A minibinder for a ribosomal subunit interface protein

The target is a ribosomal subunit interface protein from an unclassified Oleiphilus, or possibly one domain of it.

Target sequence: MLYLNVNEKVLAYWERTIDLYYNIHLGSLVDDIESVNLFIDKQTSVQDTVYRCELDVIPANGQKISIALELENCGAAIEQIFAKARRSMLRRIRGINEPKTVAQTG

Starting binder sequence: SAEVASVSRYNGRIRILIKVGDNYLVVYVFDNISRAAIDKKIRKVERKIRAGKESPDWMEALRLAYEELKKIRDAL

Structure prediction before any mutation:
């Protein structure tokens, strides 16, 4: 399951991008993942706008993976944060045991 | 509080979007829509409800997702 801690405006602009990159990077790992929490905050200053993205992945087995990044391009931030999550999950799976509590799609 | 914002079917997938205060829960069924695939997701949602680790608003959102999944399964 994907928890989105984003406001309505962020969702309206980025919903399809979030769905796309969640599916691309984590879709094949849904049985290994209990839940995902995505936070996106638009941080505007007088000179700059950046997007702070935070992603928590709770594996079916093992400790939470937490990733944070800030970029000026929100689409790139969303792609990169899900890509990092995929790499971390694959390293976790490869480095210990295959998660297998219950076969899940999701 | 929580409310169902949308339920959609796209490329053999289910997407349930639930508004939770100023945030959202998204529940996906990625495999071809089948009673077995939906039941698998229902069991996952039930486990999270029983674990009780979420805030009251997020727990309400999980219950709404459970009911929407059951509606879709029962319509198959």
């Amino acid at each position: 399951m994907l928890y989105l801690n984003v406001n309505e405006k962020v969702l309206a602009y980025w919903e399809r991008t979030i769905d796309l990159y969640y599916n691309i990077h984590l879709g094949s790992l849904v049985d290994d993942i209990e839940s995902v929490n995505l936070f996106i905050d638009k941080q505007t200053s007088v000179q700059d706008t950046v997007y702070r993205c935070e992603l928590d992945v709770i594996p079916a087995n093992g400790q939470k993976i937490s990733i944070a990044l800030e970029l000026e391009n929100c689409g790139a931030a969303i792609e990169q944060i899900f890509a990092k999550a995929r790499r971390s999950m694959l390293r976790r799976i490869r480095g210990i045991n295959e998660p297998k509590t219950v076969a899940q799609t999701g | 509080s929580a409310e169902v914002a949308s339920v959609s079917r796209y490329n053999g997938r289910i997407r349930i979007l639930i508004k939770v205060g100023d945030n959202y829960l998204v529940v996906y069924v990625f495999d071809n829509i089948s009673r077995a695939a939906i039941d698998k997701k229902i069991r996952k949602v039930e486990r999270k409800i029983r674990a009780g680790k979420e805030s009251p608003d997020w727990m309400e959102a999980l219950r709404l997702a459970y009911e929407e999944l059951k509606k879709i399964r029962d319509a198959l």

Every structure and outcome here is a computed prediction, and none has been tested by experiment.

The first design puts valine in place of the binder's Ala37 and tryptophan in place of Glu54. It ranks far lower than the starting binder, which remains the template for further replacements. Neither residue at helical position 37 contacts the target consistently. In a loop, Glu54 hydrogen-bonds to the target's Tyr3, whereas tryptophan only rests against it. Farther off, the binder's Tyr10 and Arg13 gain contacts while Tyr28 and Phe30 lose some, so the cost may extend beyond the missing bond.

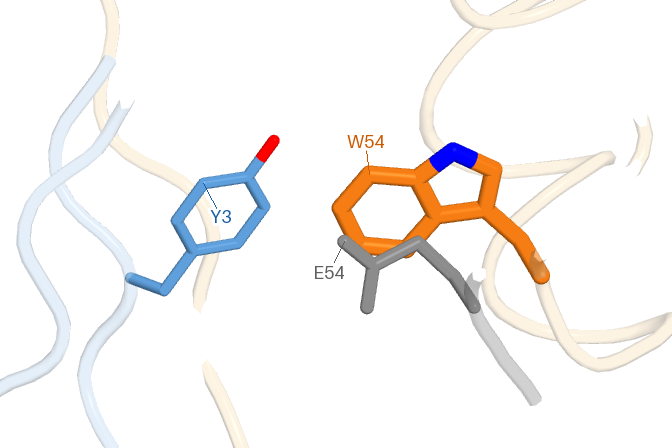
Tryptophan in place of Glu54 beside Tyr3, with the old side chain gray, the new one orange and target residues blue. Only one of the repeated predictions is pictured each time, with dashes for its possible hydrogen bonds; the discussion ignores those that don't recur across predictions.

Arginine in place of Tyr10, on the binder's first strand, ranks higher, and this design becomes the template. Neither side chain holds a lasting contact with the target in this comparison, so the contacts do not explain the gain.

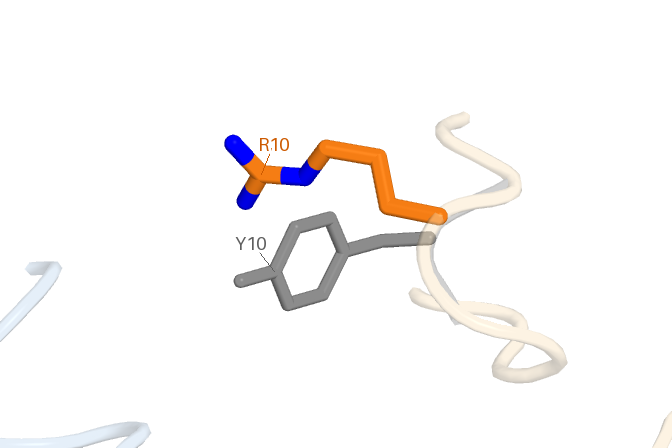
Arginine in place of Tyr10, with no target residue near enough to show.

The next design has glycine in place of Asn23 and phenylalanine in place of Tyr28, both on the third strand. It ranks better, and both are carried forward. Asn23 lies against the target's Asn5, while glycine only grazes Leu4 and Val6. Phe28 stays against the target's Asp19 and Tyr22 but gives up tyrosine's hydrogen bond to Asp19 and its contact with Leu2. The hydroxyl appears dispensable, though neither replacement can be credited alone.

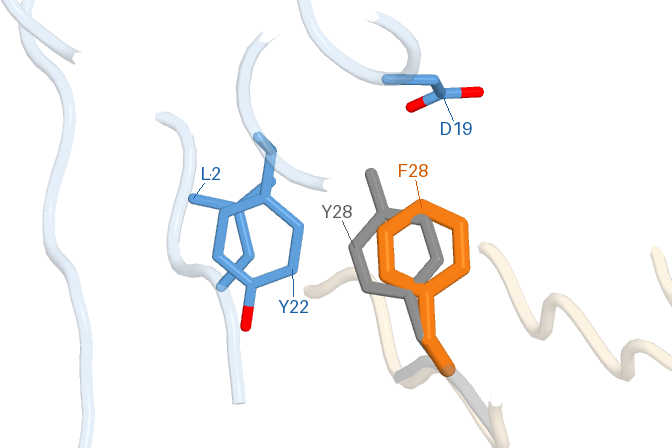
Phenylalanine in place of Tyr28, with the target's Leu2, Asp19 and Tyr22.

With glutamine in place of Arg10, asparagine in place of Val26 and glutamate in place of Lys44, the design ranks far worse, and the template stands. Glutamine removes a positive charge near the target's Arg16. Asn26 keeps valine's backbone bond to the target's Leu2 and adds a hydrogen bond to Asp19, but it sets a polar amide against Leu2 and Leu4. Lys44, on the first helix, bonds to the backbone of the target's Ile33 and Glu34; glutamate cannot donate those bonds and lies against Met1 instead. Either of the latter replacements could be costly.

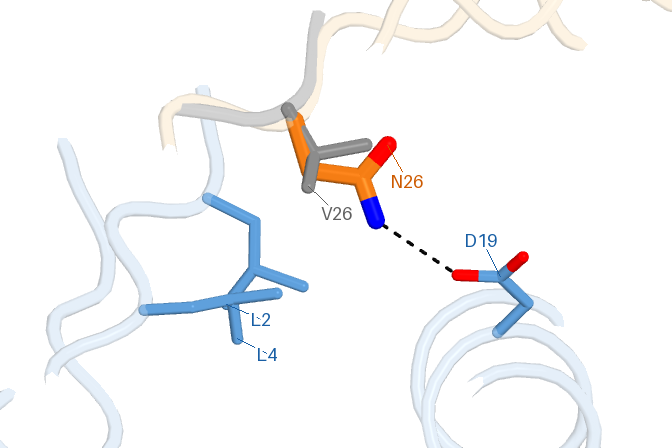
Asparagine in place of Val26, with the target's Leu2, Leu4 and Asp19.

Glutamine in place of Arg10, now with glutamate in place of Asp22 and phenylalanine in place of Glu54, ranks lower and is not kept. Loop position 22 only skims the target near Val6 with either acid. Phe54 loses the hydrogen bond to the target's Tyr3 and hardly reaches that ring. This is one plausible cause, but the loss of Arg10 may also contribute.

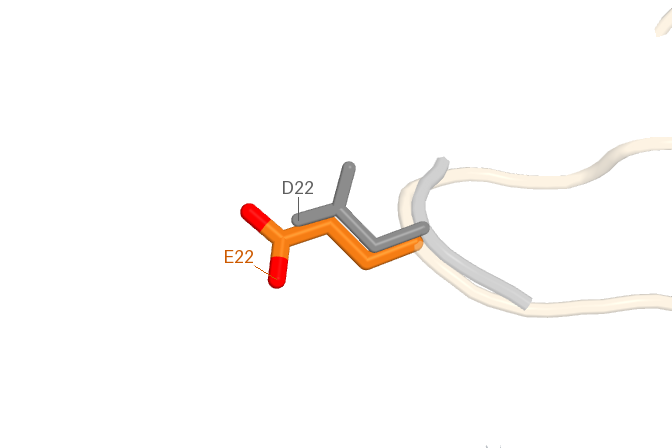
Glutamate in place of Asp22, with no target residue close enough to draw.

Isoleucine in place of Leu25 and serine in place of Val26 are predicted to diminish binding greatly, and the template stays. Ile25 retains contact with the target's Tyr3 and also meets Met1. Ser26 preserves the backbone bond to Leu2 but no longer reaches Leu4. Taken with the asparagine design, this suggests that pairing the strands is not enough, and that the target's leucines favor a nonpolar neighbor.

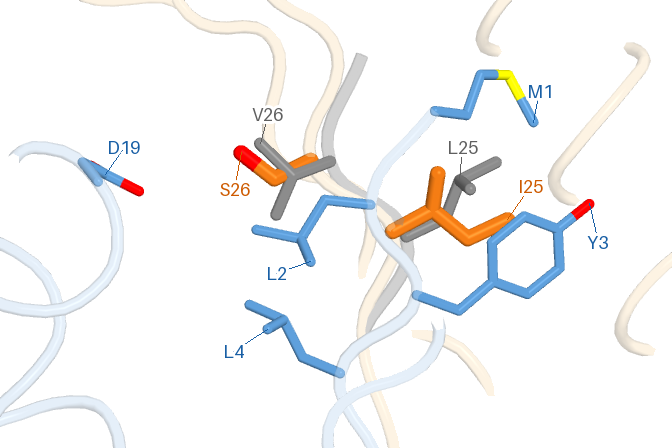
Serine in place of Val26 and isoleucine in place of Leu25, with the target's Met1, Leu2, Tyr3, Leu4 and Asp19.

Another design brings proline in place of Phe30, proline in place of Ile33 and arginine in place of Trp58. It ranks higher and becomes the template. Pro30 abandons phenylalanine's contacts with the target's Tyr22, Asn23 and Gly27, although the binder's Arg13 and Phe28 now meet Asn23. Position 33 stays clear of the target. On the second helix, Arg58 lies against the target's Tyr3 as tryptophan does, and adds a hydrogen bond to Asn37. A long side chain with a polar tip can serve both purposes, though its share of the gain is not isolated.

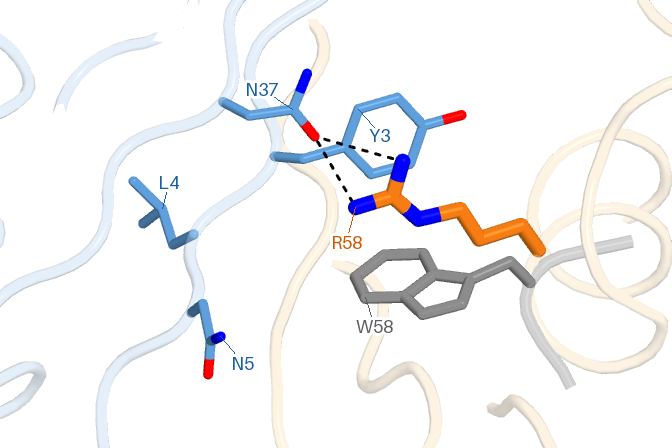
Arginine in place of Trp58, with the target's Tyr3, Leu4, Asn5 and Asn37.

Asparagine in place of Asp22 leaves the ranking about the same and is not adopted. Both residues merely brush the target's Val6, so the charge on this loop position seems to matter little.

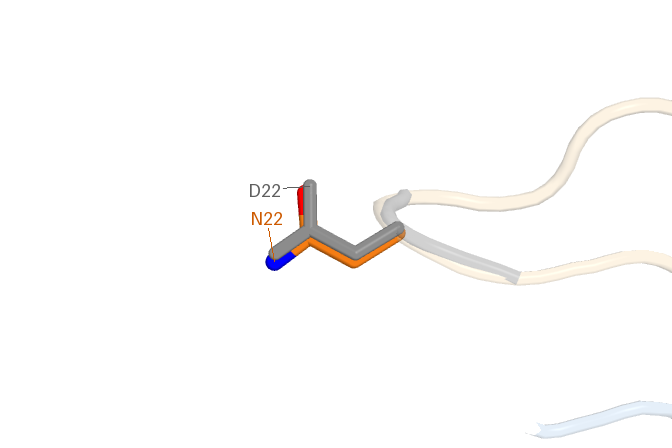
Asparagine in place of Asp22, with no target residue within drawing range.

Glutamate in place of Arg15 and histidine in place of Arg58 give a design that ranks far lower, leaving the template unchanged. From the second strand, Arg15 forms salt bridges with the target's Glu15 and Asp19. Glutamate confronts those acids with their own charge, which probably turns attraction into repulsion. The shorter His58 also loses the bond to the target's Asn37, while still touching Tyr3.

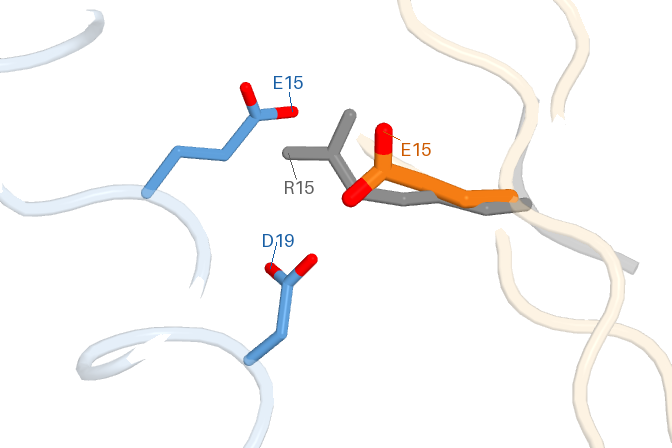
Glutamate in place of Arg15, with the target's Glu15 and Asp19.

Tyrosine in place of Leu62, on the second helix, ranks worse and is dropped. Both side chains touch the target's Met1, so no lost contact accounts for the result. The larger ring may simply fit less well.

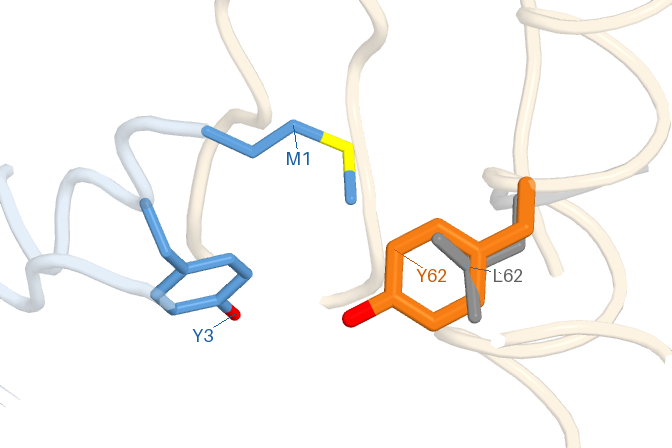
Tyrosine in place of Leu62, with the target's Met1 and Tyr3.

A design with aspartate in place of Leu17, alanine in place of Leu25 and arginine in place of Lys44 is predicted to diminish binding sharply. The template is retained. Leu17, on the second strand, lightly touches the target's Leu11, whereas aspartate brings a negative charge near Glu15. Ala25 offers the target's Met1 and Tyr3 less nonpolar surface. Arg44 keeps a backbone bond to Ile33 but shifts from Glu34 to Asp31. New polar contacts with the target's Glu8, from the binder's Lys19 and Tyr24, evidently do not compensate.

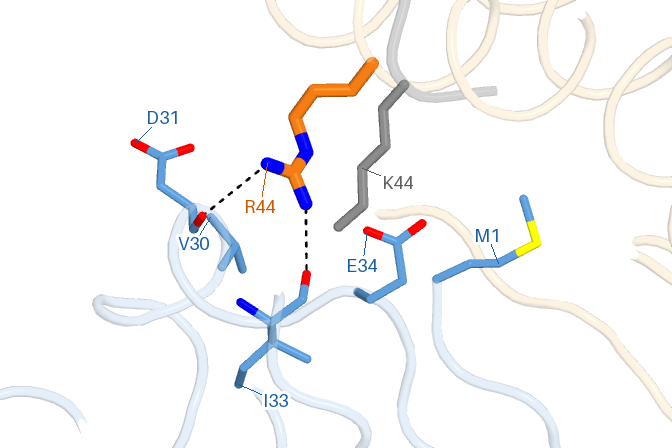
Arginine in place of Lys44, with the target's Met1, Val30, Asp31, Ile33 and Glu34.

Methionine in place of Tyr24 ranks lower, so tyrosine stays. The backbone bond from this third-strand position to the target's Leu4 survives, but methionine settles against Leu4 and leaves Val6 and Leu11. The broad ring seems better able to cover that nonpolar patch.

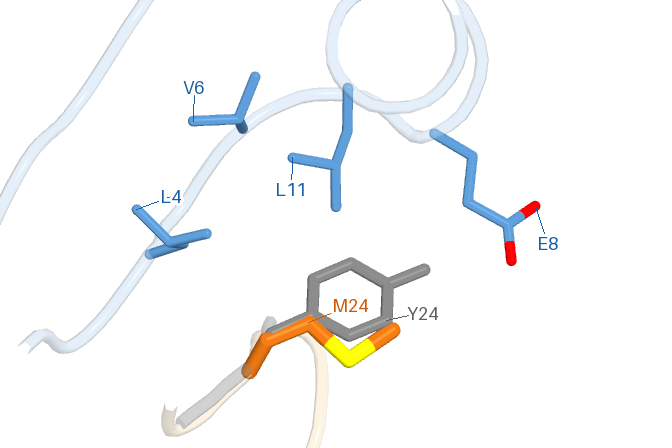
Methionine in place of Tyr24, with the target's Leu4, Val6, Glu8 and Leu11.

With serine in place of Lys44 and arginine in place of Lys48, the design ranks worse and is set aside. Arg48, on the first helix, reproduces lysine's contact with the target's Met1 and its salt bridge with Glu34. Serine falls short of the backbone at Ile33 and Glu34, making position 44 the likelier source of the loss.

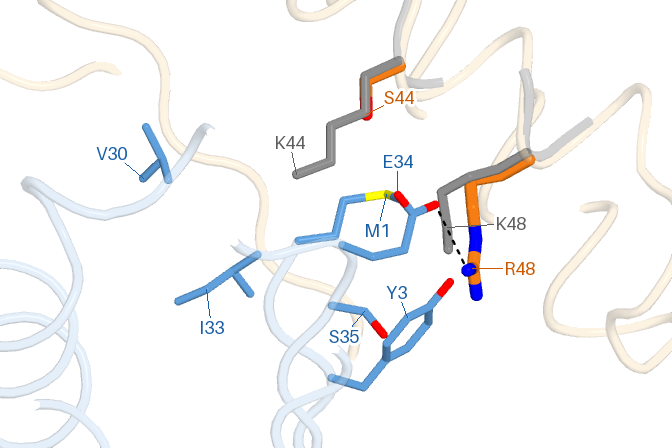
Arginine in place of Lys48 and serine in place of Lys44, with the target's Met1, Tyr3, Val30, Ile33, Glu34 and Ser35.

Methionine in place of Lys44 is predicted to diminish binding, and the template keeps its lysine. Methionine has similar reach but no charged amine; it lies against the target's Met1 and forms no bonds to Ile33 or Glu34. This single replacement suggests that lysine's tip matters as well as its length.

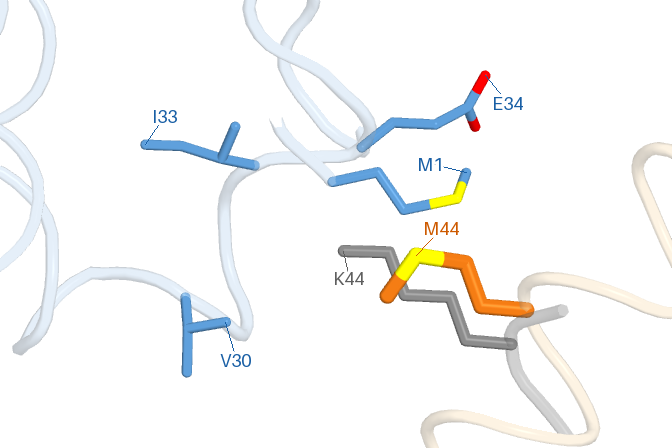
Methionine in place of Lys44, with the target's Met1, Val30, Ile33 and Glu34.

The next design combines tyrosine in place of Arg13, isoleucine in place of Tyr24 and glycine in place of Arg58. It ranks lower and is not carried forward. On the second strand, Tyr13 touches the target's Asn23 without arginine's hydrogen bond. Ile24 keeps Leu11 but misses Val6, and Gly58 gives up Tyr3 and Asn37. The binder's Val26 also loses side-chain contact with Leu2, so the cost cannot be assigned to one site.

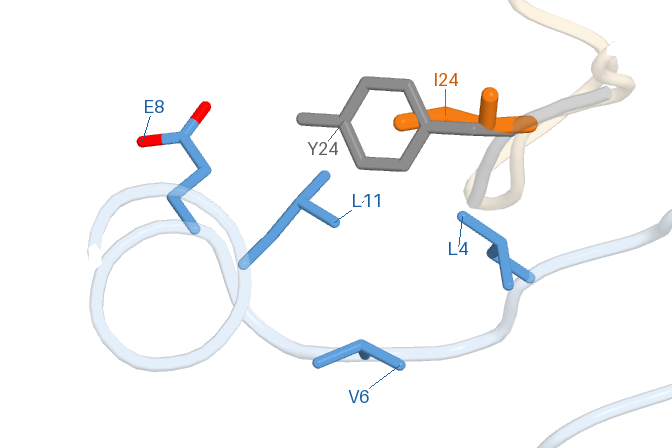
Isoleucine in place of Tyr24, with the target's Leu4, Val6, Glu8 and Leu11.

Leucine in place of Tyr24, together with lysine in place of Glu54, ranks far worse, and the template stands. The binder cannot be placed reliably on the target, so new contacts cannot be read. In the template, Tyr24 covers the target's Val6 and Leu11 while Glu54 only grazes Tyr3. Losing the ring fits the earlier results, but the charge reversal may add to the cost.

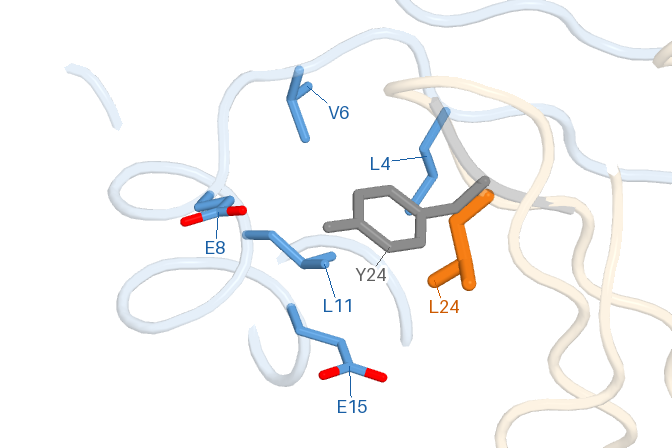
Leucine in place of Tyr24, with the target's Leu4, Val6, Glu8, Leu11 and Glu15.

Proline in place of Leu25, proline in place of Lys44 and glutamate in place of Lys48 yield a design that ranks far lower and is discarded. Its position on the target is too uncertain to interpret. Proline lacks a backbone NH and could disrupt both the pairing strand and the first helix, while glutamate removes the positive partner of the target's Glu34.

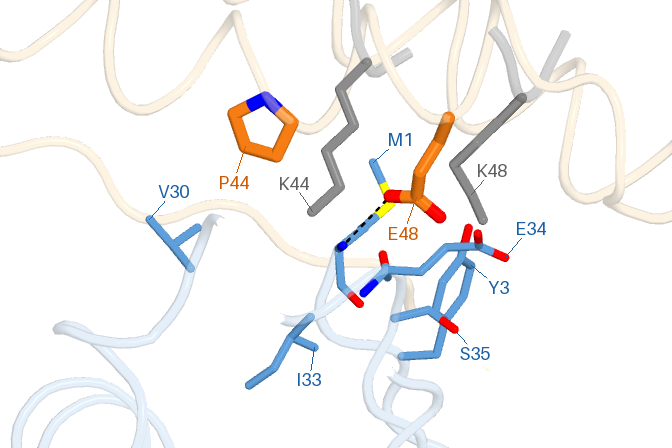
Glutamate in place of Lys48 and proline in place of Lys44, with the target's Met1, Tyr3, Val30, Ile33, Glu34 and Ser35.

Tryptophan in place of Val27, on the third strand, ranks worse and is not kept. It touches the target's Met1 as valine does, but the binder's Leu62 loses Met1, and the bond to the backbone of the target's Glu34 passes from Lys44 to Lys48. The large ring may crowd its neighbors.

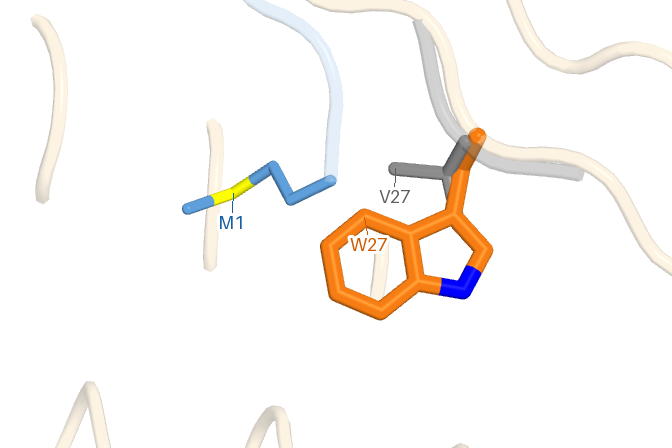
Tryptophan in place of Val27, with the target's Met1.

Serine in place of Gly23 and glutamine in place of Lys48 rank about level with the template, which is retained. Ser23 meets the target's Asn5. Gln48 gives up Met1 and exchanges the salt bridge for hydrogen bonds to the side chain and backbone of Glu34, while the binder's Val45 picks up Met1 and Lys44 trades the Glu34 backbone for that of Val30. A neutral donor seems workable at position 48, at least alongside this serine.

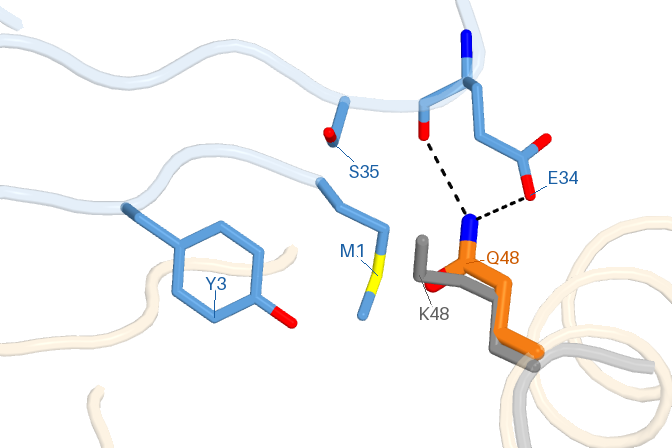
Glutamine in place of Lys48, with the target's Met1, Tyr3, Glu34 and Ser35.

The best design overall is therefore the template carrying Arg10, Gly23, Phe28, Pro30, Pro33 and Arg58. It ranks far higher than the starting binder, and its interface is predicted with confidence.

Final binder sequence: SAEVASVSRRNGRIRILIKVGDGYLVVFVPDNPSRAAIDKKIRKVERKIRAGKESPDRMEALRLAYEELKKIRDAL

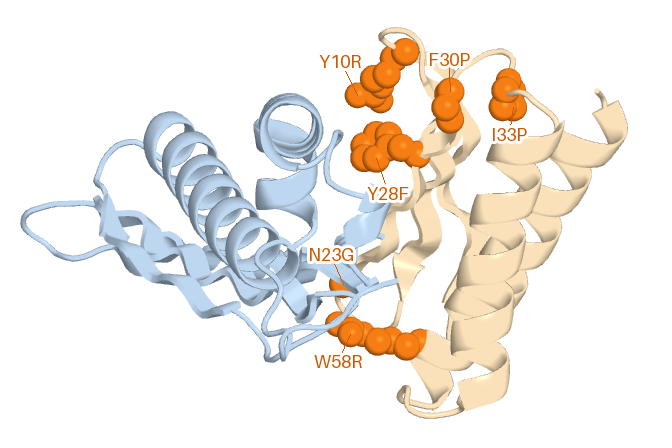
The final complex, with the target pale blue, the binder pale orange and side chains that differ from the start as orange spheres.

The predictions favor a binder whose third strand pairs with the target's Leu2 and Leu4 through the backbone at positions 26 and 24. That strand does best with tyrosine at 24 over the target's Val6 and Leu11, valine at 26 against the leucines, and a ring at 28 against Asp19 and Tyr22. Around the target's Met1, they favor the moderate nonpolar bulk of the binder's Leu25, Val27 and Leu62.

Positive side chains are favored around this core. The binder's Arg15 pairs with the target's Glu15 and Asp19, and in the final complex Arg10 also reaches Asp19, despite lying near Arg16. Arg13 bonds to the target's Asn23, Lys40 pairs with Asp31, and Arg58 spans Tyr3 and Asn37. Lysine is preferred at 44 for the target's Ile33 and Glu34 backbone, while 48 appears to accept other hydrogen-bond donors for Glu34. The predictions disfavor large rings at 27 and 62 and loss of the ring at 24. On the evidence of combined replacements, they also disfavor polar residues at 26, prolines at 25 and 44, and acids facing the target's Glu15, Asp19 or Glu34.